Engineer: The target is a helix-turn-helix transcriptional regulator from Nocardioidaceae, or possibly one domain of it: MSHALPPHRSEDALRLDETDLQILRLISEGVTVDGAARRVSLSERTVRRRLSSIATEMGVGTTIEAVVTAVRRGLI

The starting minibinder is: MSAEEREKRFEEHVRKVAKRLRKEGIKVIMHGFEGSFDEEAGKSPENFLNVYPVKDGYYAFSLKIGKRERILLVRKEEAMRELDEFINEFQ

Here is the predicted structure of the unmutated complex.
């Protein structure tokens, strides 16, 4: 018996909260991960995990690719 | 200057930067350009500068030194100067 996962739509496939978007904006402006972490009051480790999850949700493998994708999609 | 000539000049500039950064242990990857400098950037824990075409008229730079990473979106017309400043400020 297979339990098919429904295809993700823009809302479900890109579950980026306001903090995720803020992190992406800061990163795209040249802020380091450490600097972004301080600004959003999260640990560096947590910010890196969020960036990794964002990249995975977008189907890419790196933070720079996630930023590029976010720009192309108009998210930032 | 034509867009084609500007892109060529930027590519030449990135090659000069790559020679200098290599002496500092930083590999440089130019994505989407013929004659990519190093395709292993995403597969290694080493220090990297990535140059990524984003959309018409824009590049994105990514410089990673140890755990620190900086990313910057820049307009193509500003790319040469912005790259130099980006690298110098990361030190």
């Amino acid at each position: 018996m297979s339990h098919a996962l429904p295809p993700h739509r823009s809302e479900d496939a890109l579950r980026l909260d306001e903090t995720d978007l803020q992190i992406l904006r800061l990163i795209s402006e040249g802020v380091t991960v450490d600097g972004a972490a301080r600004r959003v009051s999260l640990s560096e480790r947590t910010v890196r995990r969020r960036l990794s999850s964002i990249a995975t949700e977008m189907g890419v493998g790196t933070t720079i690719e996630a930023v590029v994708t976010a720009v192309r999609r108009g998210l930032i | 200057m034509s867009a084609e000539e500007r892109e060529k000049r930027f590519e030449e500039h990135v090659r000069k930067v790559a020679k200098r950064l290599r002496k500092e242990g930083i590999k440089v990857i130019m994505h989407g350009f013929e004659g990519s400098f190093d395709e292993e950037a995403g597969k290694s824990p080493e220090n990297f500068l990535n140059v990524y075409p984003v959309k018409d008229g824009y590049y994105a730079f990514s410089l990673k030194i140890g755990k620190r990473e900086r990313i910057l979106l820049v307009r193509k017309e500003e790319a040469m100067r912005e790259l130099d400043e980006f690298i110098n400020e990361f030190q």

Where do they meet?

Analyst: At a largely helical site, where the target offers nonpolar I27, I64, V67, V68 and V71 beside a loop containing G30. The binder covers it with strands 2 to 4, and its strand 4 forms backbone hydrogen bonds with the target's S28 and G30. Structures and binding outcomes alike are computer predictions, not measurements.

Engineer: What happens to the binder with E to N at position 69?

Analyst: It becomes a poorer predicted binder. E69, on strand 4, only grazes the target's T32, V33 and T63, and with the shorter, neutral asparagine the complex has no reliable placement. Such light contacts don't explain the loss.

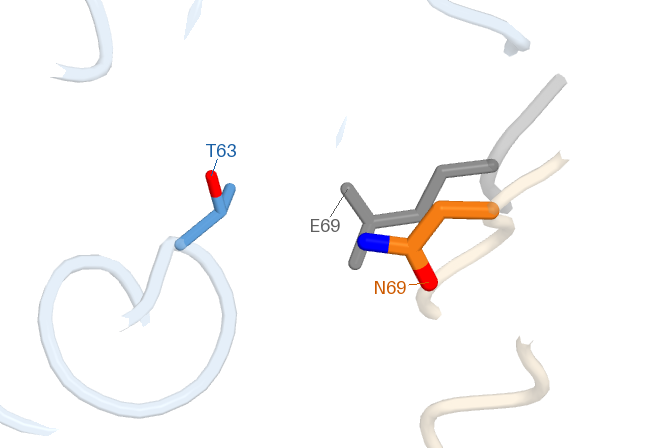
E to N at position 69 near the target's T63, with the old side chain gray, the new one orange and the target blue. Only one of the repeated predictions is pictured each time, with dashes for its possible hydrogen bonds; the text counts only contacts that most of the models share.

Engineer: And E to T at position 69, with R to H at position 70?

Analyst: Binding is predicted to be weaker. The binder's R70 lies against the target's G30 and hydrogen-bonds to its backbone. Histidine may lack the reach, but the variant's position is uncertain and either mutation could be responsible.

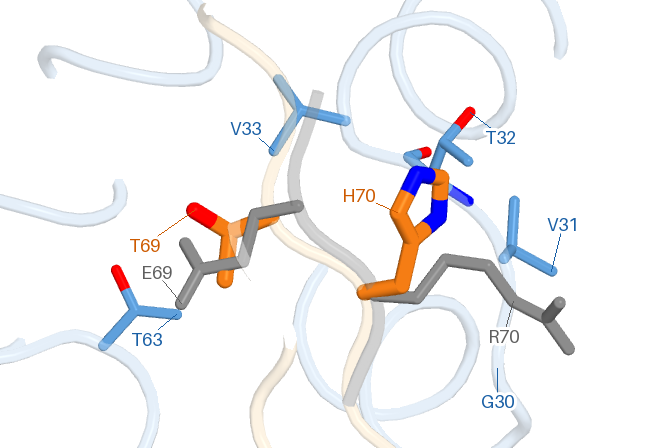
E to T at position 69 and R to H at position 70, overlaid on the parent's pose near the target's G30, T32 and T63.

Engineer: How about P to V at position 53?

Analyst: That is a far better predicted binder, and it becomes the parent. Both residues make a backbone hydrogen bond to the target's R72, and the binder's K55 now bonds to that arginine's backbone. Valine suits a strand much better than proline, so it may steady strand 2.

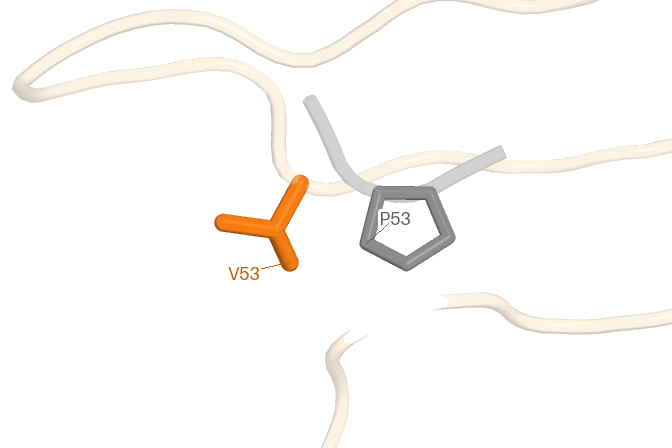
P to V at position 53, with no target residue close enough to draw.

Engineer: What about S to E at position 62, plus L to P at position 73?

Analyst: The pair is predicted to bind far more weakly, with no dependable docking. The binder's S62, on strand 3, rests against the target's I64, an awkward neighbour for a charge. Its L73 contacts the target's V71 and pairs backbones with S28, which proline, lacking an amide hydrogen, could disrupt. The effects can't be separated.

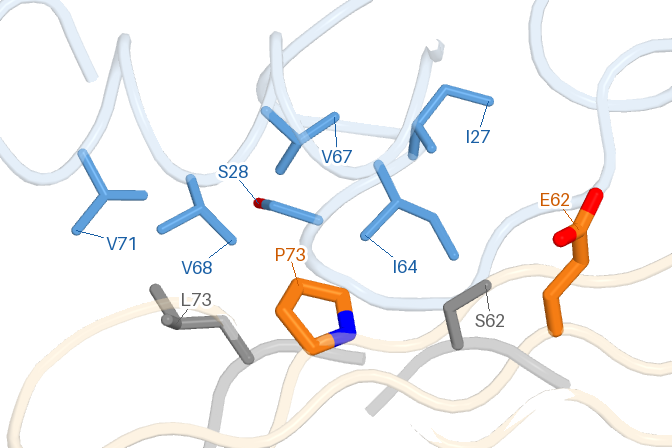
S to E at position 62 and L to P at position 73, near the target's S28, I64 and V71.

Engineer: A to G at position 60, with L to F at position 73?

Analyst: This is a much poorer predicted binder, and its placement is unresolved. The binder's A60 only brushes the target's I64 and V68. Glycine could loosen strand 3, or phenylalanine could be too bulky where leucine meets the target's V71.

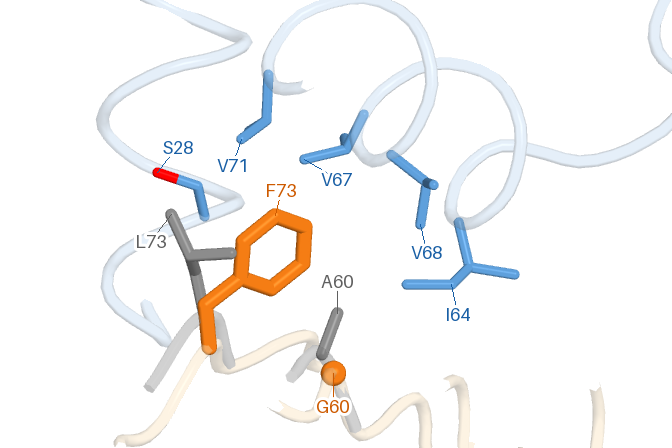
A to G at position 60 and L to F at position 73, near the target's I64, V68 and V71.

Engineer: What does V to S at position 53 do?

Analyst: It is predicted to bind more weakly. The backbone bond to the target's R72 survives, though the bond from the binder's K55 goes. Serine favors strands less than valine does, which fits the idea that strand shape matters here.

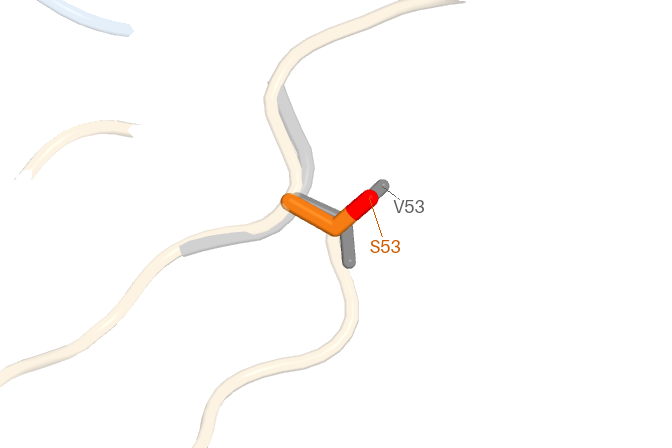
V to S at position 53, with no target residue within drawing range.

Engineer: And K to Q at position 64?

Analyst: Predicted binding is essentially unchanged, so the parent stays. Neither side chain on strand 3 keeps in touch with the target. The binder's K55 loses its bond here too, suggesting that the bond counts for little.

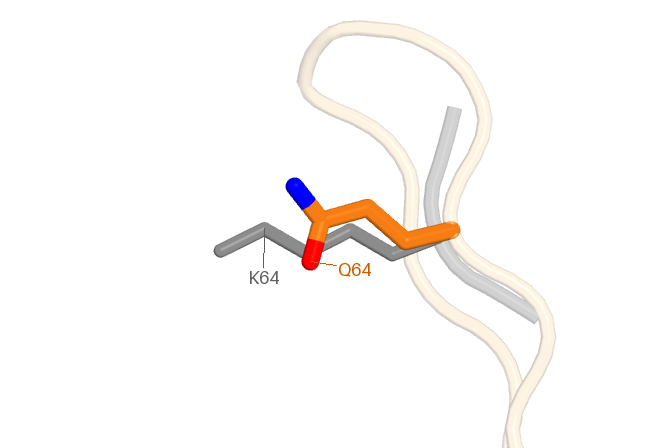
K to Q at position 64, with no target residue near enough to show.

Engineer: How does L to T at position 72 fare?

Analyst: It is a far poorer predicted binder, with no trustworthy pose. The binder's L72 lies against the target's E29, between the strand 4 residues that pair with the target's backbone. Smaller, more polar threonine probably covers glutamate's carbon stem less well.

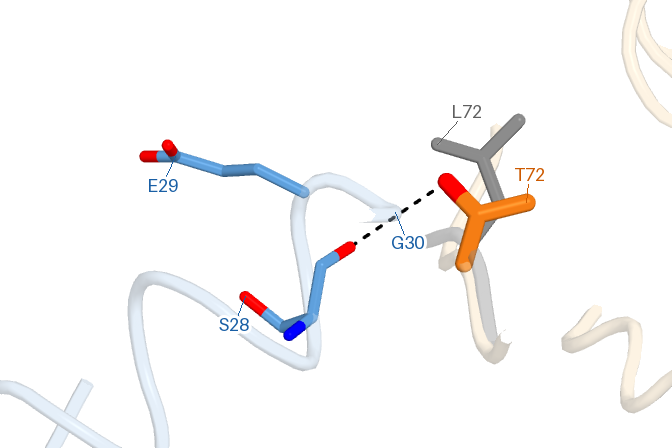
L to T at position 72, beside the target's S28, E29 and G30.

Engineer: V to L at position 54, together with E to M at position 69?

Analyst: Predicted binding is much weaker, and no clear arrangement emerges. The binder's V54 nestles against the target's V68 and V71, where leucine might crowd. But E69, here skimming the target's T63 and I64, has already proved sensitive, so blame is uncertain.

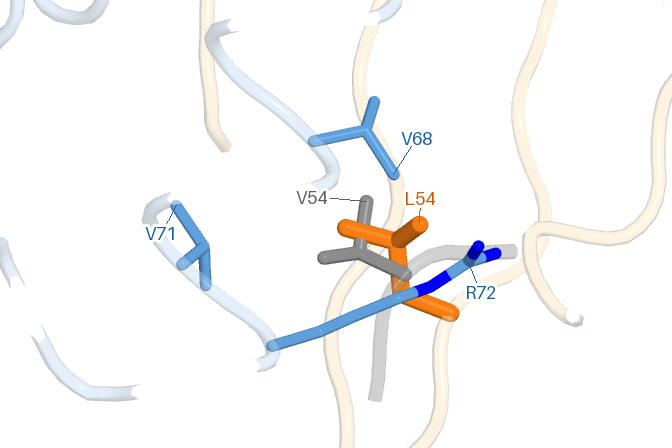
V to L at position 54, overlaid on the parent's pose near the target's V68, V71 and R72.

Engineer: What about M to Q at position 80?

Analyst: It makes a comparable predicted binder and isn't kept. This position on helix 2 has no lasting target contact with either residue. Again the binder's K55 bond disappears at no evident cost.

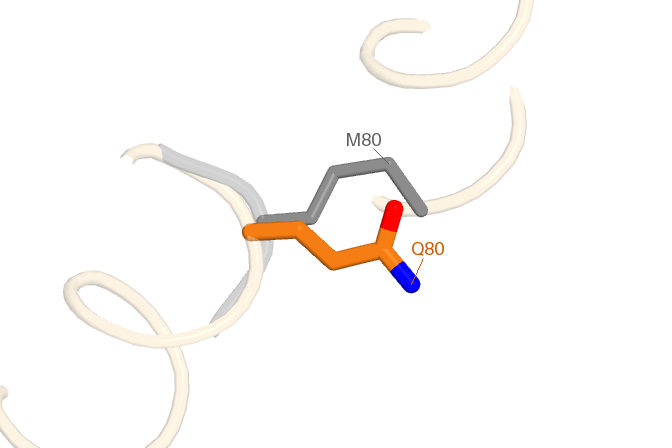
M to Q at position 80, with no target residue close enough to draw.

Engineer: And F to Q at position 48, with D to N at position 84?

Analyst: This variant is predicted to bind more tightly and becomes the parent. Neither position, on strand 2 and helix 2 respectively, steadily contacts the target before or after. The binder's K55 trades its hydrogen bond for contact with the target's V71. The gain may be indirect, and neither mutation can be credited alone.

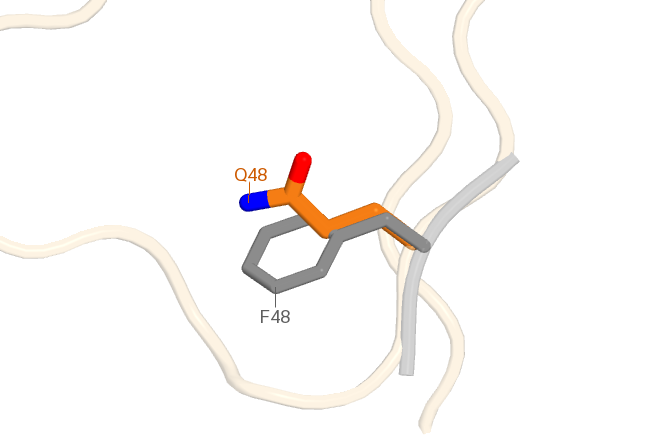
F to Q at position 48, with no target residue within drawing range.

Engineer: What comes of K to N at position 55?

Analyst: A better predicted binder, which takes over as parent. The lysine on strand 2 leans on the target's V71, whereas asparagine hardly reaches it. Less contact doesn't explain a gain, though removing a positive charge near the target's R72 might help.

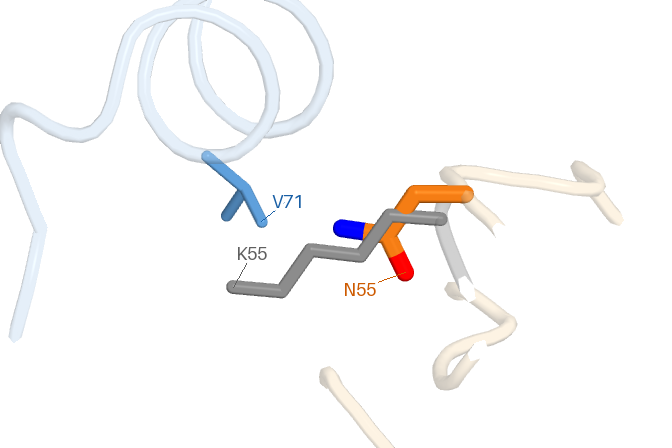
K to N at position 55, beside the target's V71.

Engineer: L to G at position 72, plus L to Y at position 73?

Analyst: Together they are predicted to bind far more weakly, without a settled pose. Glycine removes the side chain covering the target's E29, while tyrosine brings a large ring where leucine meets the target's V71. Either could upset the backbone pairing.

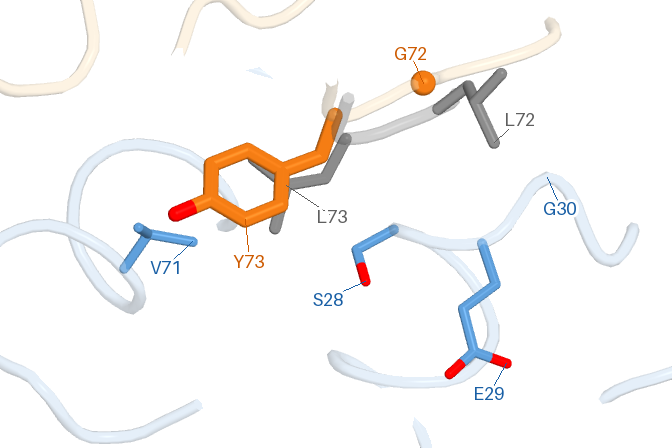
L to G at position 72 and L to Y at position 73, near the target's S28, E29 and V71.

Engineer: How about V to E at position 53 and I to F at position 71?

Analyst: The result is a much poorer predicted binder, although both positions keep their backbone bonds. The binder's I71 fits among the target's I27, T63, I64 and V67, and phenylalanine loses V67. The ring may fit badly, or glutamate may support strand 2 less well than valine.

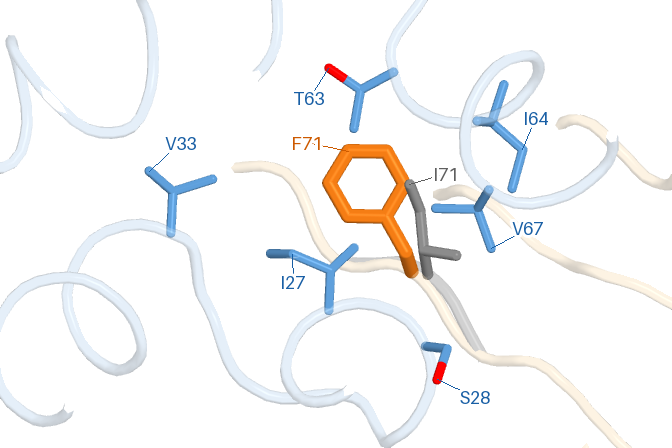
I to F at position 71, among the target's I27, T63, I64 and V67.

Engineer: And Y to E at position 52?

Analyst: It is predicted to bind much more weakly. The tyrosine on strand 2 covers the target's I64 and V68. Glutamate keeps only V68, and the binder's A60 moves against I64. A charge is probably a poor substitute for a ring on this greasy patch, especially near the target's E65.

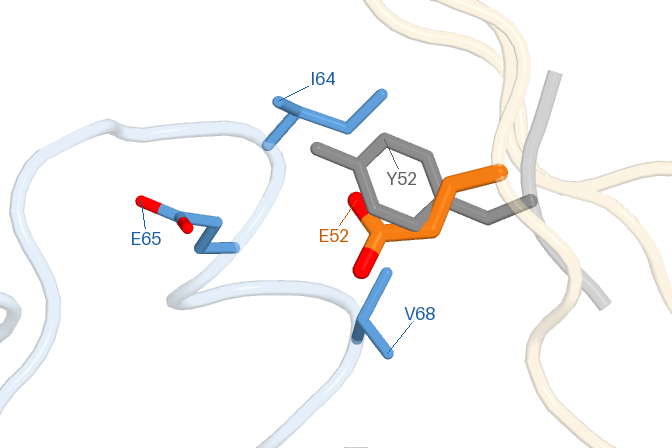
Y to E at position 52, near the target's I64, E65 and V68.

Engineer: Y to F at position 52, with A to F at position 60?

Analyst: That gives a far poorer predicted binder that can't be placed reliably. Both binder positions face the target's I64 and V68. Position 52 loses only a hydroxyl while 60 gains a whole ring, so crowding is plausible, but neither mutation is isolated.

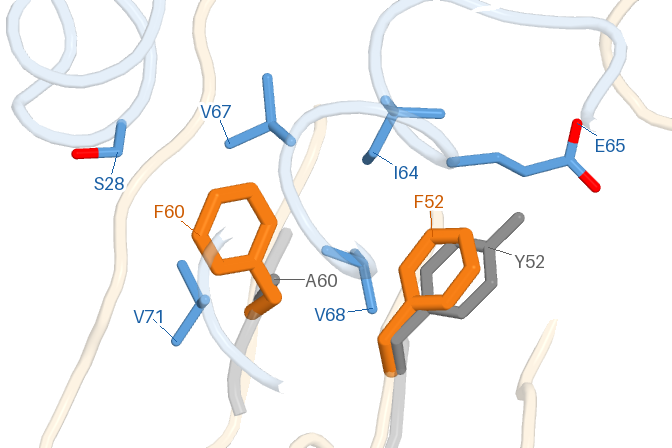
Y to F at position 52 and A to F at position 60, near the target's I64 and V68.

Engineer: What about I to T at position 71 and L to I at position 72?

Analyst: Binding is predicted to be far weaker. Threonine keeps the backbone bond to the target's G30 and still meets I27 and I64, but loses T63 and V67. Isoleucine merely skims the target's I27 to G30, and the binder's A60 settles against I64. Backbone pairing seems insufficient without snug side chains.

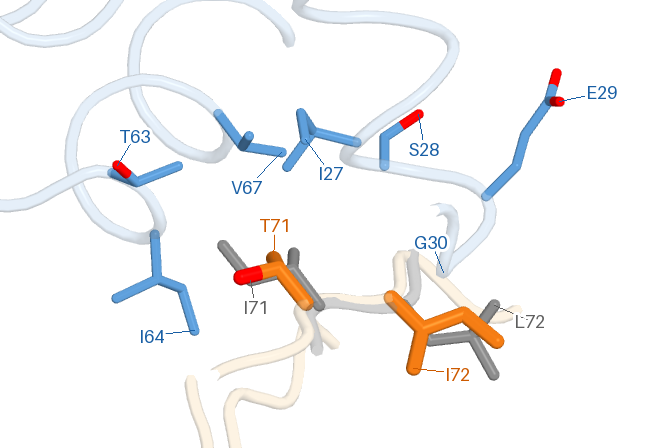
I to T at position 71 and L to I at position 72, near the target's I27, E29, T63 and V67.

Engineer: Which design is best overall?

Analyst: The one carrying P to V at position 53, F to Q at position 48, D to N at position 84 and K to N at position 55: MSAEEREKRFEEHVRKVAKRLRKEGIKVIMHGFEGSFDEEAGKSPENQLNVYVVNDGYYAFSLKIGKRERILLVRKEEAMRELNEFINEFQ

It is a far better predicted binder than the start, with a confidently modelled interface.

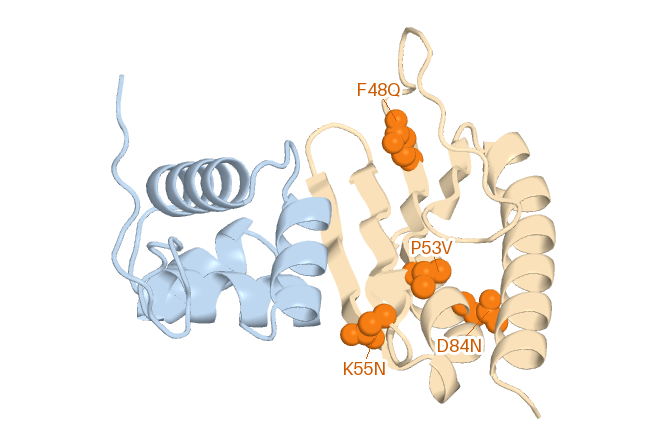
The whole final complex, with the target pale blue, the binder pale orange and the side chains that differ from the start as orange spheres.

Engineer: So what does this target want?

Analyst: The predictions favor a strand paired with the backbone of the target's S28 and G30, backed by well-fitted nonpolar side chains. On the binder, that means I71 among the target's I27, T63, I64 and V67, L72 against E29, and L73 against V71. The binder's R70 adds a hydrogen bond to the target's G30.

On binder strand 2, they favor aromatic Y52 over the target's I64 and V68, compact V54 against V68 and V71, strand-forming valine at 53, and asparagine over lysine at 55. Keeping the binder's E69 and small A60 and S62 looks safest.

They disfavor proline at binder position 53, glutamate at 52 and threonine at 72. Rings at 60, 71 or 73 and proline at 73 also look risky, though that evidence comes only from paired mutations.